The target is an RCK N-terminal domain-containing protein from Paenibacillus: MNKERIAVVGSSEACINFIRQLLYRKLPFTVLTNNKQEAKRLHAIGASSIIQIQTGAAKIAIPEFAVQDVYIFESSLALSCRYLQICRQWTSGNIYIITHKWNPRAIYKGLGADHVIYTQAEEVGFLLADREPGE

The starting design is a 92-residue minibinder: NEEEEEERKLRRKAYKKLMKSLFKYVRSVAKANGKPSDYIFTDGDDPFDLEDLEDAFENDDDDDEDVSDDDQLFLLKVFSNYLARIVKKIKQ

Folding the sequences together gives this model.
């Protein structure tokens, strides 16, 4: 029935709050992570779909589900750029970078990000303002 | 182990040194083409100068255990490609 999933990257408090919003709204999503301990933390907060990505590998497997929009909560510039490169190949949907750093957005936009959002807020429900349910 | 961590630190330091050389080259091209040291680029929505780009690369956390050497090398490639575009723009 529901094949498309939102992809989420990160483990910051803002990212966790975003995941809680997705769970509350019952929007299907998958979290991407590059380490096992992060995966365990994300599972503990209720994320049932988690893919561990070896970001340094030469080949990254394409997921078996359709990726819709992607939300990357910036951790470092290097890792965030690598996730952006990977996810850009998976979807024609919107890729959002959520950052609290004032890095030039041109770097992310050049790799195919559609939106770069600067926020210090940990409450990020506004990222889903245009979505159902109840739109 | 200590030996692997020492090699990692040396590689990361070498990447930063290489990038500093690339920025120095781009600044020399800008000077040769009559652009001031604080020339503002408008590629994209936000204006930035070369110091903004260099700071973004240099201030990224290279001690982060989750960032692999290949991830850092990818970032170097990203910046190198972008700097090549900037050089073309400067020479217009």
């Amino acid at each position: 029935m529901n094949k498309e999933r939102i992809a989420v990257v990160g483990s910051s408090e803002a990212c966790i709050n975003f995941i809680r919003q997705l769970l509350y709204r019952k929007l299907p999503f998958t979290v991407l992570t590059n380490n096992k301990q992060e995966a365990k933390r994300l599972h503990a907060i209720g994320a049932s779909s988690i893919i561990q990505i070896q970001t340094g590998a030469a080949k990254i497997a394409i997921p078996e589900f359709a990726v819709q929009d992607v939300y990357i909560f910036e951790s470092s510039l290097a890792l965030s750029c690598r996730y952006l490169q990977i996810c850009r190949q998976w979807t024609s949907g919107n890729i959002y970078i959520i950052t609290h750093k004032w890095n030039p957005r041109a770097i992310y936009k050049g790799l195919g990000a559609d939106h770069v959002i600067y926020t210090q807020a940990e409450e990020v429900g506004f990222l889903l303002a245009d979505r159902e349910p109840g739109e | 182990n200590e030996e692997e961590e020492e090699e990692r630190k040396l590689r990361r330091k070498a990447y930063k040194k290489l990038m500093k050389s690339l920025f120095k080259y781009v600044r020399s091209v800008a000077k040769a083409n009559g652009k001031p040291s604080d020339y503002i680029f408008t590629d994209g929505d936000d204006p930035f100068d070369l110091e903004d780009l260099e700071d973004a690369f240099e201030n990224d956390d290279d001690d982060d255990e989750d960032v692999s050497d290949d991830d850092q090398l990818f970032l170097l490639k990203v910046f190198s490609n972008y700097l090549a575009r900037i050089v073309k723009k400067i020479k217009q």

The target site centers on a helix carrying L77, A78, C81, R82 and Q85, and a stretch from N103 to L111 that includes the positively charged R105. Loops at N34 and T55 offer hydrogen bonds. The binder meets this surface mainly with its second strand, its second and third helices, and the loop between those helices.

All structures and outcomes here are computed by a structural model, so they are plausible predictions that no experiment has checked. Every mutation is in the binder, and each trial builds on the best design so far.

## Trial 1: A56E

A56, in the binder's second helix, rests against target N103. Replacing it with glutamate is computed to be strongly unfavorable, and the model can no longer place the binder reliably. There may be too little room for a long, charged side chain.

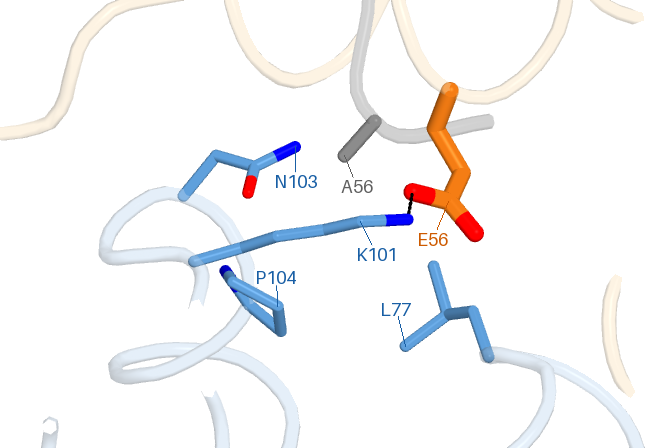
A56E near target L77, N103 and P104, with the old side chain in gray, the new one in orange and target residues in blue. In every panel, a dashed line is a polar contact in that particular model; the text follows the consensus of the predictions, so the two can differ.

## Trial 2: V67F and F74H

Loop residue V67 grazes target S76, A78 and L79, while F74, in the third helix, lies against target C81, R82 and Q85. The pair comes out far behind in the prediction. The binder shifts, with F67 against target A78 and L79. H74 keeps R82 and hydrogen-bonds to the target's A57 backbone, but leaves C81 and Q85. Either mutation could be responsible.

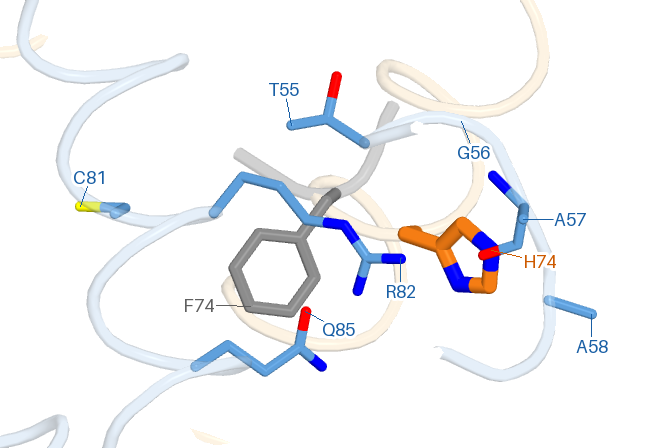
F74H with target A57, A58, C81, R82 and Q85.

## Trial 3: D52V and F74H

D52, in the second helix, only skims target P104, and F74 covers target C81, R82 and Q85. The prediction is essentially unchanged, and neither mutation is kept. V52 meets target N103, while H74 touches target R82 and hydrogen-bonds to the G56 backbone. Histidine's flat ring may be a passable substitute here, or V52 may offset its cost.

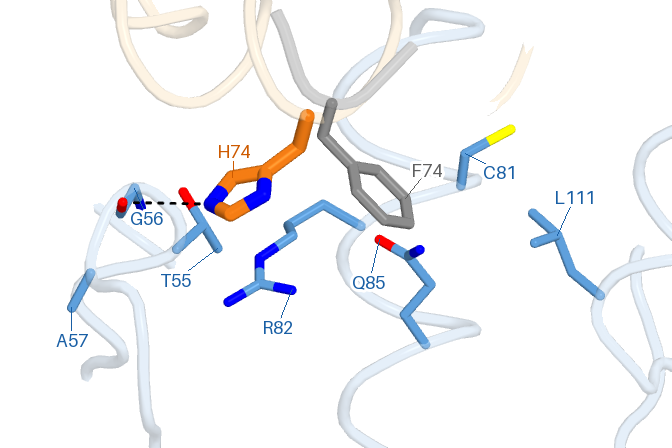
F74H with target G56, C81, R82 and Q85.

## Trial 4: A56N

The small A56, beside target N103, becomes asparagine. This variant underperforms in silico. N56 contacts target N103 and P104 and hydrogen-bonds to the W102 backbone, but binder F48 loses target A106. Extra bulk may disturb nearby packing by more than a new hydrogen bond repays.

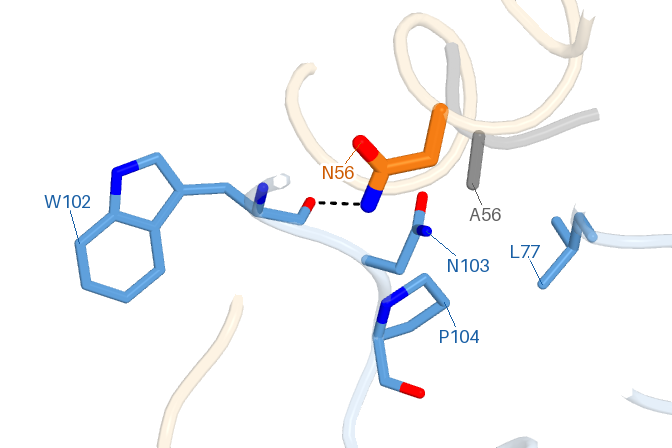
A56N beside target W102, N103 and P104.

## Trial 5: E58D and F74L

E58, in the second helix, has no lasting contact with the target, whereas F74 sits on target C81, R82 and Q85. Together the mutations are predicted to weaken binding greatly. D58 stays uninvolved, L74 reaches the same three residues, and binder D70 loses target G56. Leucine may fill the space less well than a ring, though this pair cannot isolate the cause.

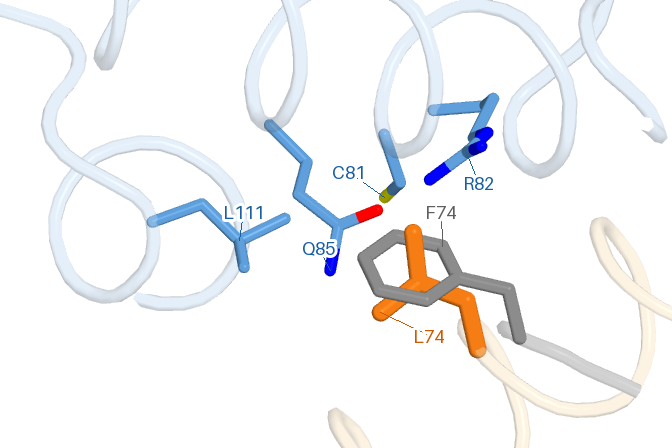
F74L with target C81, R82, Q85 and L111.

## Trial 6: D45S and L75I

Loop residue D45 brushes target R105 and K109, and L75, in the third helix, presses against target L77 and A78. The combination is computed to be unfavorable, even though I75 keeps both partners and adds target C81. S45 still just brushes R105. The contacts do not explain the loss, but removing a negative charge near two positive ones could contribute.

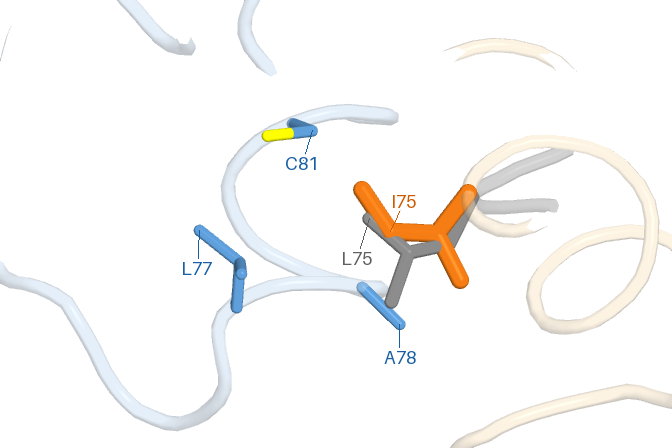
L75I beside target L77, A78 and C81.

## Trial 7: L75N and Y82F

Both positions are in the third helix, L75 against target L77 and A78, and Y82 against target A106 and I107. By the model, this variant is much less likely to bind. The binder shifts, N75 has no stable partner, and F82 only grazes target L77. A polar amide probably suits leucine's nonpolar patch poorly, although losing the tyrosine hydroxyl may also matter.

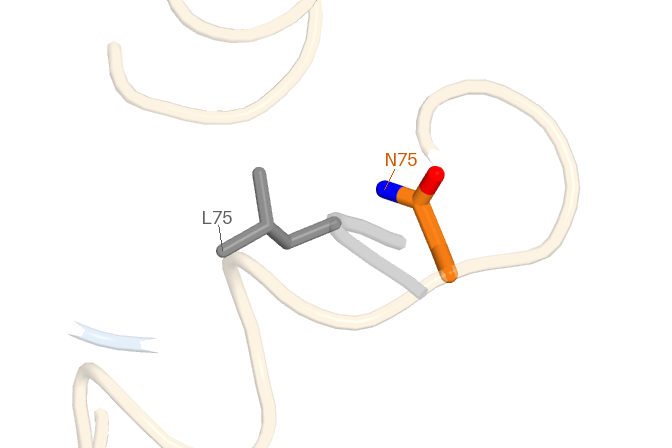
L75N, with the old binder laid onto the new pose and no target residue close enough to draw.

## Trial 8: D45Y and D71S

D45 lies at the edge of target R105 and K109, while D71, in the third helix, hydrogen-bonds to target T55. The pair underperforms badly in silico, with no dependable placement of the binder. Two negative charges are gone and serine may not reach T55, but these effects cannot be separated.

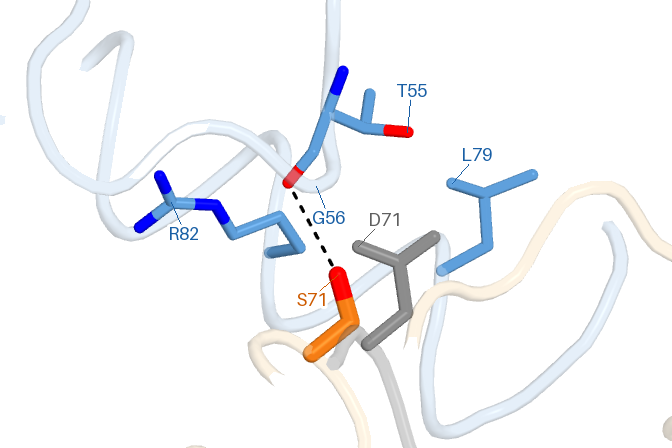
D71S near target T55, G56, L79 and R82.

## Trial 9: F74L

F74, whose ring spans target C81, R82 and Q85, now changes alone. Leucine comes out far behind in the prediction. Of those partners it keeps only Q85, and a new salt bridge from binder D71 to target R82 does not compensate. A broad, flat side chain seems to matter here, and this mutation could account for trial 5.

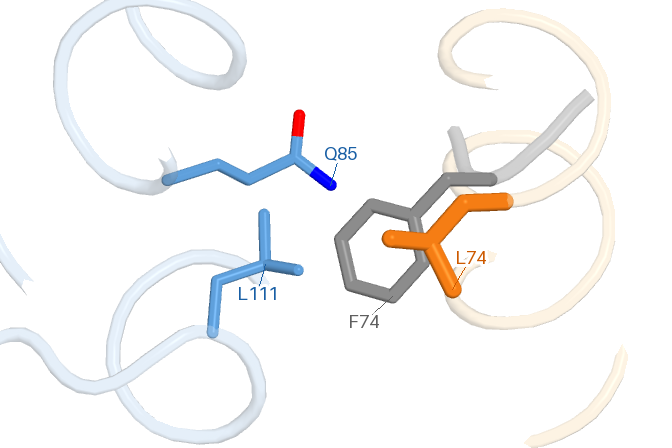
F74L near target Q85 and L111, with the old binder laid onto the new pose.

## Trial 10: L75V and Y82V

L75 contacts target L77 and A78, and Y82 contacts target A106 and I107. Shortening both to valine is predicted to weaken binding. V75 holds on to its partners, but V82 has no steady contact, suggesting that valine is too short at position 82.

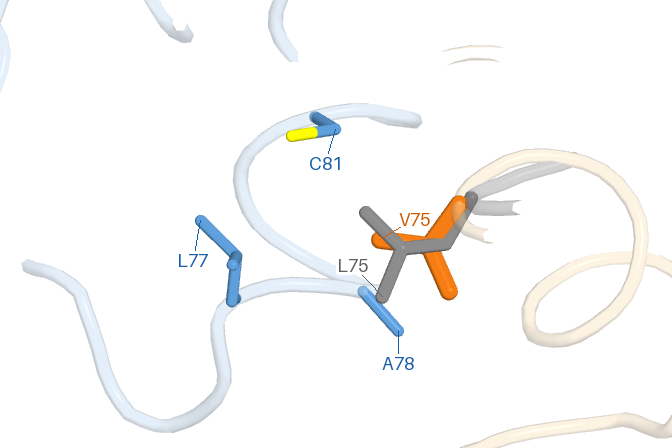
L75V beside target L77, A78 and C81.

## Trial 11: D60E

Loop residue D60 touches target S76 and L77 and hydrogen-bonds to the backbone of L77 and A78. Glutamate outperforms it in silico, and D60E is carried forward. E60 keeps both hydrogen bonds, and binder V67 settles onto target A78, although contacts from binder L53 to target P104 and from binder D66 to target N35 disappear. A carboxylate suits the exposed backbone NH groups at the start of a helix, and the extra carbon may let it reach them with less strain.

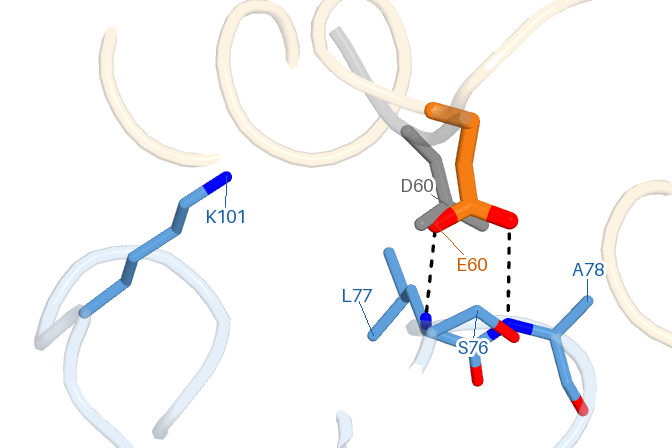
D60E beside target S76, L77 and A78.

## Trial 12: S68D

S68, in the binder's loop, makes glancing contact with target G56. Aspartate comes out behind the best design so far in the prediction. D68 sits more firmly against G56, so lost contact is not the explanation. Placing another negative charge near binder D70 and D71 may be costly.

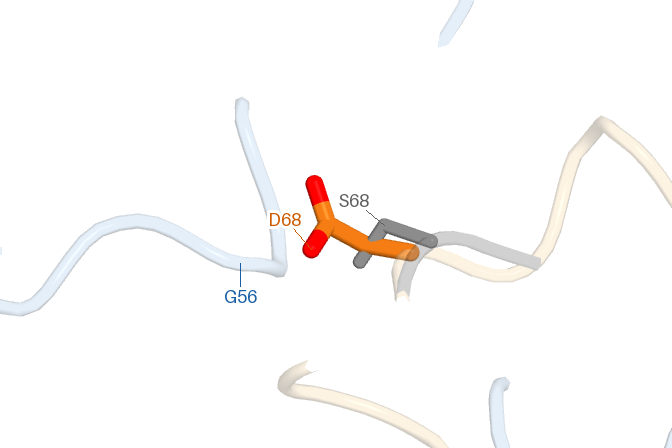
S68D beside target G56.

## Trial 13: D46E and F74L

D46, in the second strand, forms a salt bridge with target R105, and F74 rests on target C81, R82 and Q85. The pair is computed to be highly unfavorable. Both new residues keep those partners, but binder L75 loses target C81, and binder Y82 loses target I107 while gaining a hydrogen bond to the A106 backbone. Given trial 9, F74L is the likelier cause.

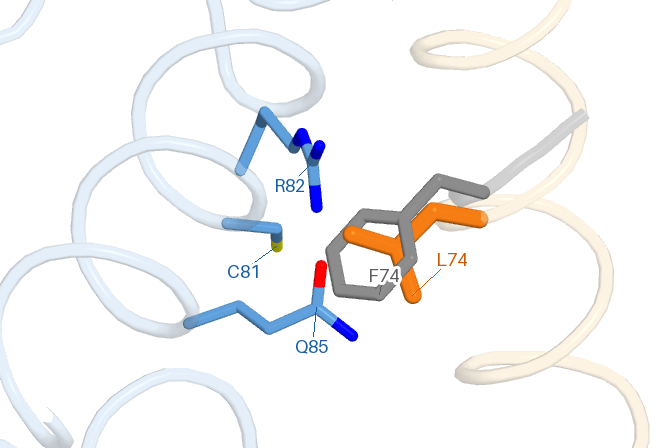
F74L with target C81, R82 and Q85.

## Trial 14: D66N

Loop residue D66 hydrogen-bonds through its backbone to target N34. Asparagine comes out about level in the prediction and is not kept. The bond persists, as one would expect when the side chain takes no part in it.

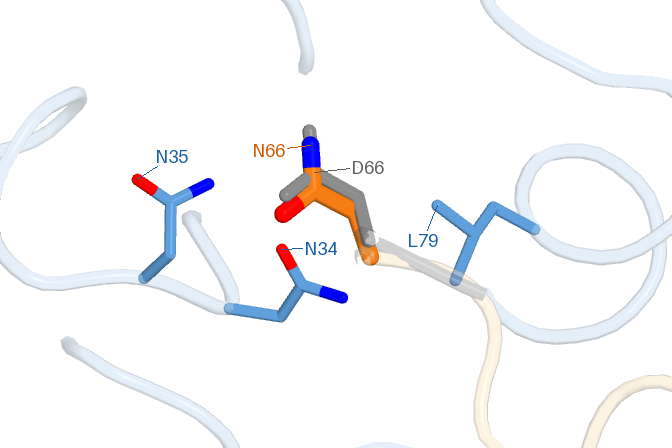
D66N near target N34, N35 and L79.

## Trial 15: E6K

E6, in the first helix, has no regular partner on the target. Reversing its charge leaves predicted binding about the same, and the mutation is dropped. K6 also stays out of the interface, which probably explains the indifference.

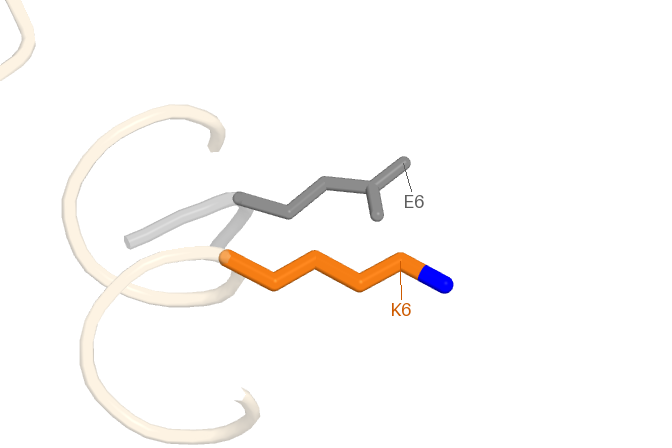
E6K, with no target residue near enough to draw.

## Trial 16: D71W and Y82L

D71 now hydrogen-bonds to target T55 and the G56 backbone, while Y82 leans on target A106 and I107. The model finds the variant far less likely to bind and cannot settle on a pose. Bulky tryptophan probably cannot reproduce aspartate's hydrogen bonds, and losing the ring at 82 may add to the cost.

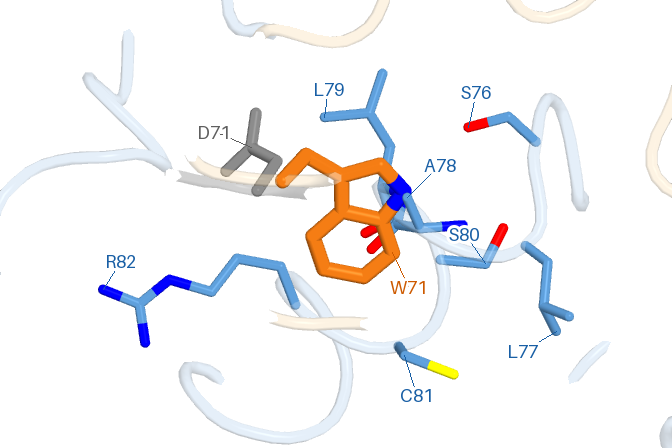
D71W near target residues S76 through R82, with the variant laid onto the earlier design's pose.

## Trial 17: A56I and F79I

A56 now touches target N103 and P104, and F79, in the third helix, bridges target L77 and I107. These mutations are predicted to weaken binding sharply. I56 adds target L77, but I79 loses both partners, and binder F48 again leaves target A106. Crowding at 56 and a gap at 79 are both plausible causes.

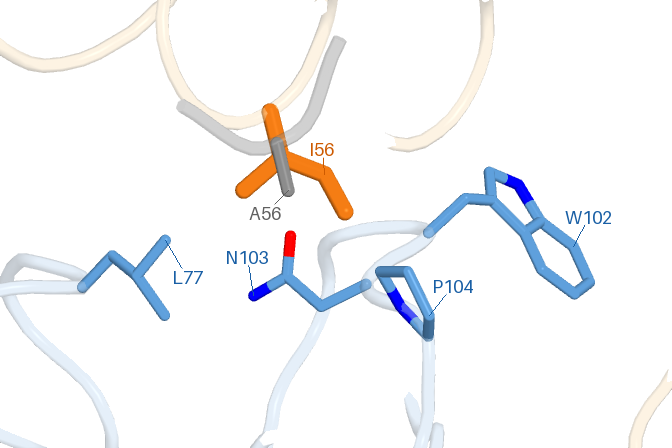
A56I among target L77, W102, N103 and P104.

## Trial 18: L53H and V67I

L53, in the second helix, contacts target I107, and V67 lies on target A78 and L79. The pair falls far behind in the prediction, leaving no trustworthy pose. Polar histidine may be a poor neighbor for I107, although the larger residue at 67 could also contribute.

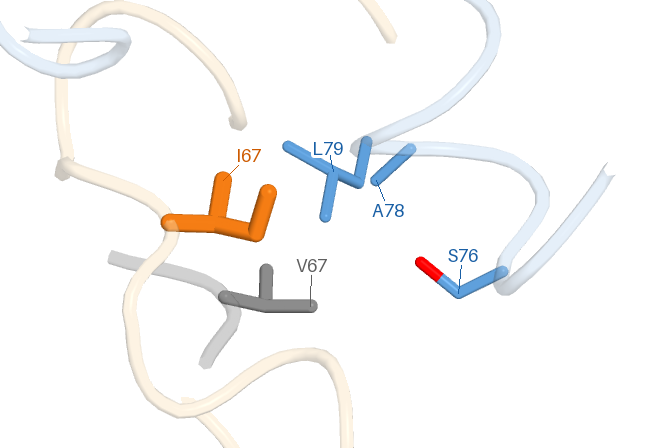
V67I near target S76, A78 and L79.

## Trial 19: D46E and Q72F

D46 pairs its charge with target R105, while Q72, in the third helix, scarcely reaches target A78. The combination is predicted to strengthen binding, and both mutations are kept. E46 retains the salt bridge and lies against both target R105 and K109, whereas F72 remains peripheral. Glutamate's longer reach is the more apparent explanation, but neither mutation is tested alone.

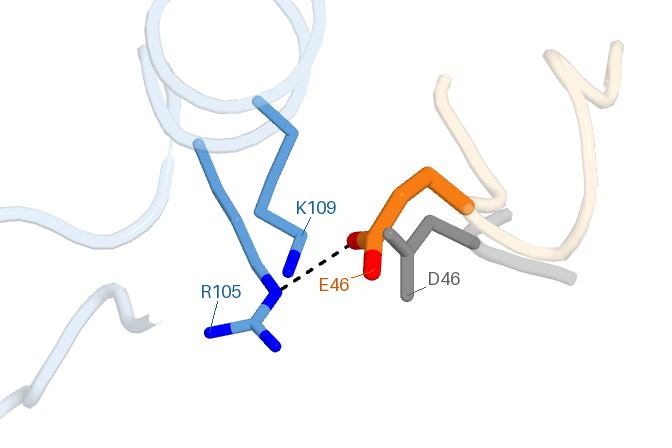
D46E beside target R105 and K109.

## What this target wants

The best design overall carries D46E, D60E and Q72F, and comes out far ahead of the start in the prediction, with a confidently modelled interface: NEEEEEERKLRRKAYKKLMKSLFKYVRSVAKANGKPSDYIFTDGDEPFDLEDLEDAFENEDDDDEDVSDDDFLFLLKVFSNYLARIVKKIKQ

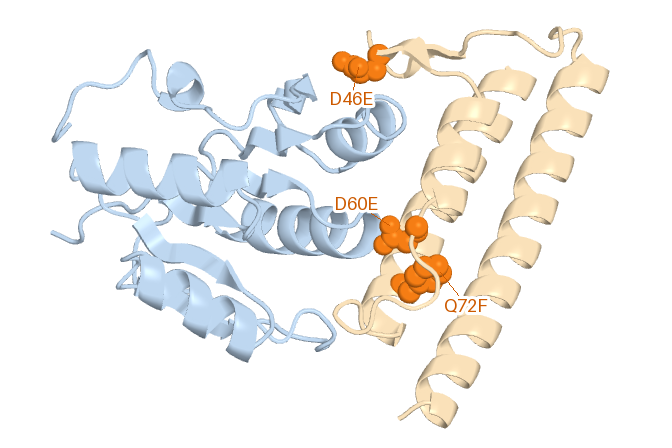
The final complex, with the target in pale blue, the binder in pale orange and side chains that differ from the start as orange spheres.

The predictions favor a nonpolar face on the binder's third helix: a ring at 74 over target C81, R82 and Q85, leucine at 75 against target L77 and A78, and aromatic residues at 79 and 82 that join binder L53 around target I107. Position 56 does best staying small. The evidence is most direct for 56 and 74, since the others change only in pairs.

Around that face, the model favors well-placed acidic residues: glutamate at 60 for the backbone of target L77 and A78, glutamate at 46 for target R105 and K109, and aspartate at 71 for target T55 and G56. It disfavors leucine at 74, larger residues at 56 and aspartate at 68, along with combinations that remove D71, put polar residues at 53 or 75, or strip the rings from 79 or 82.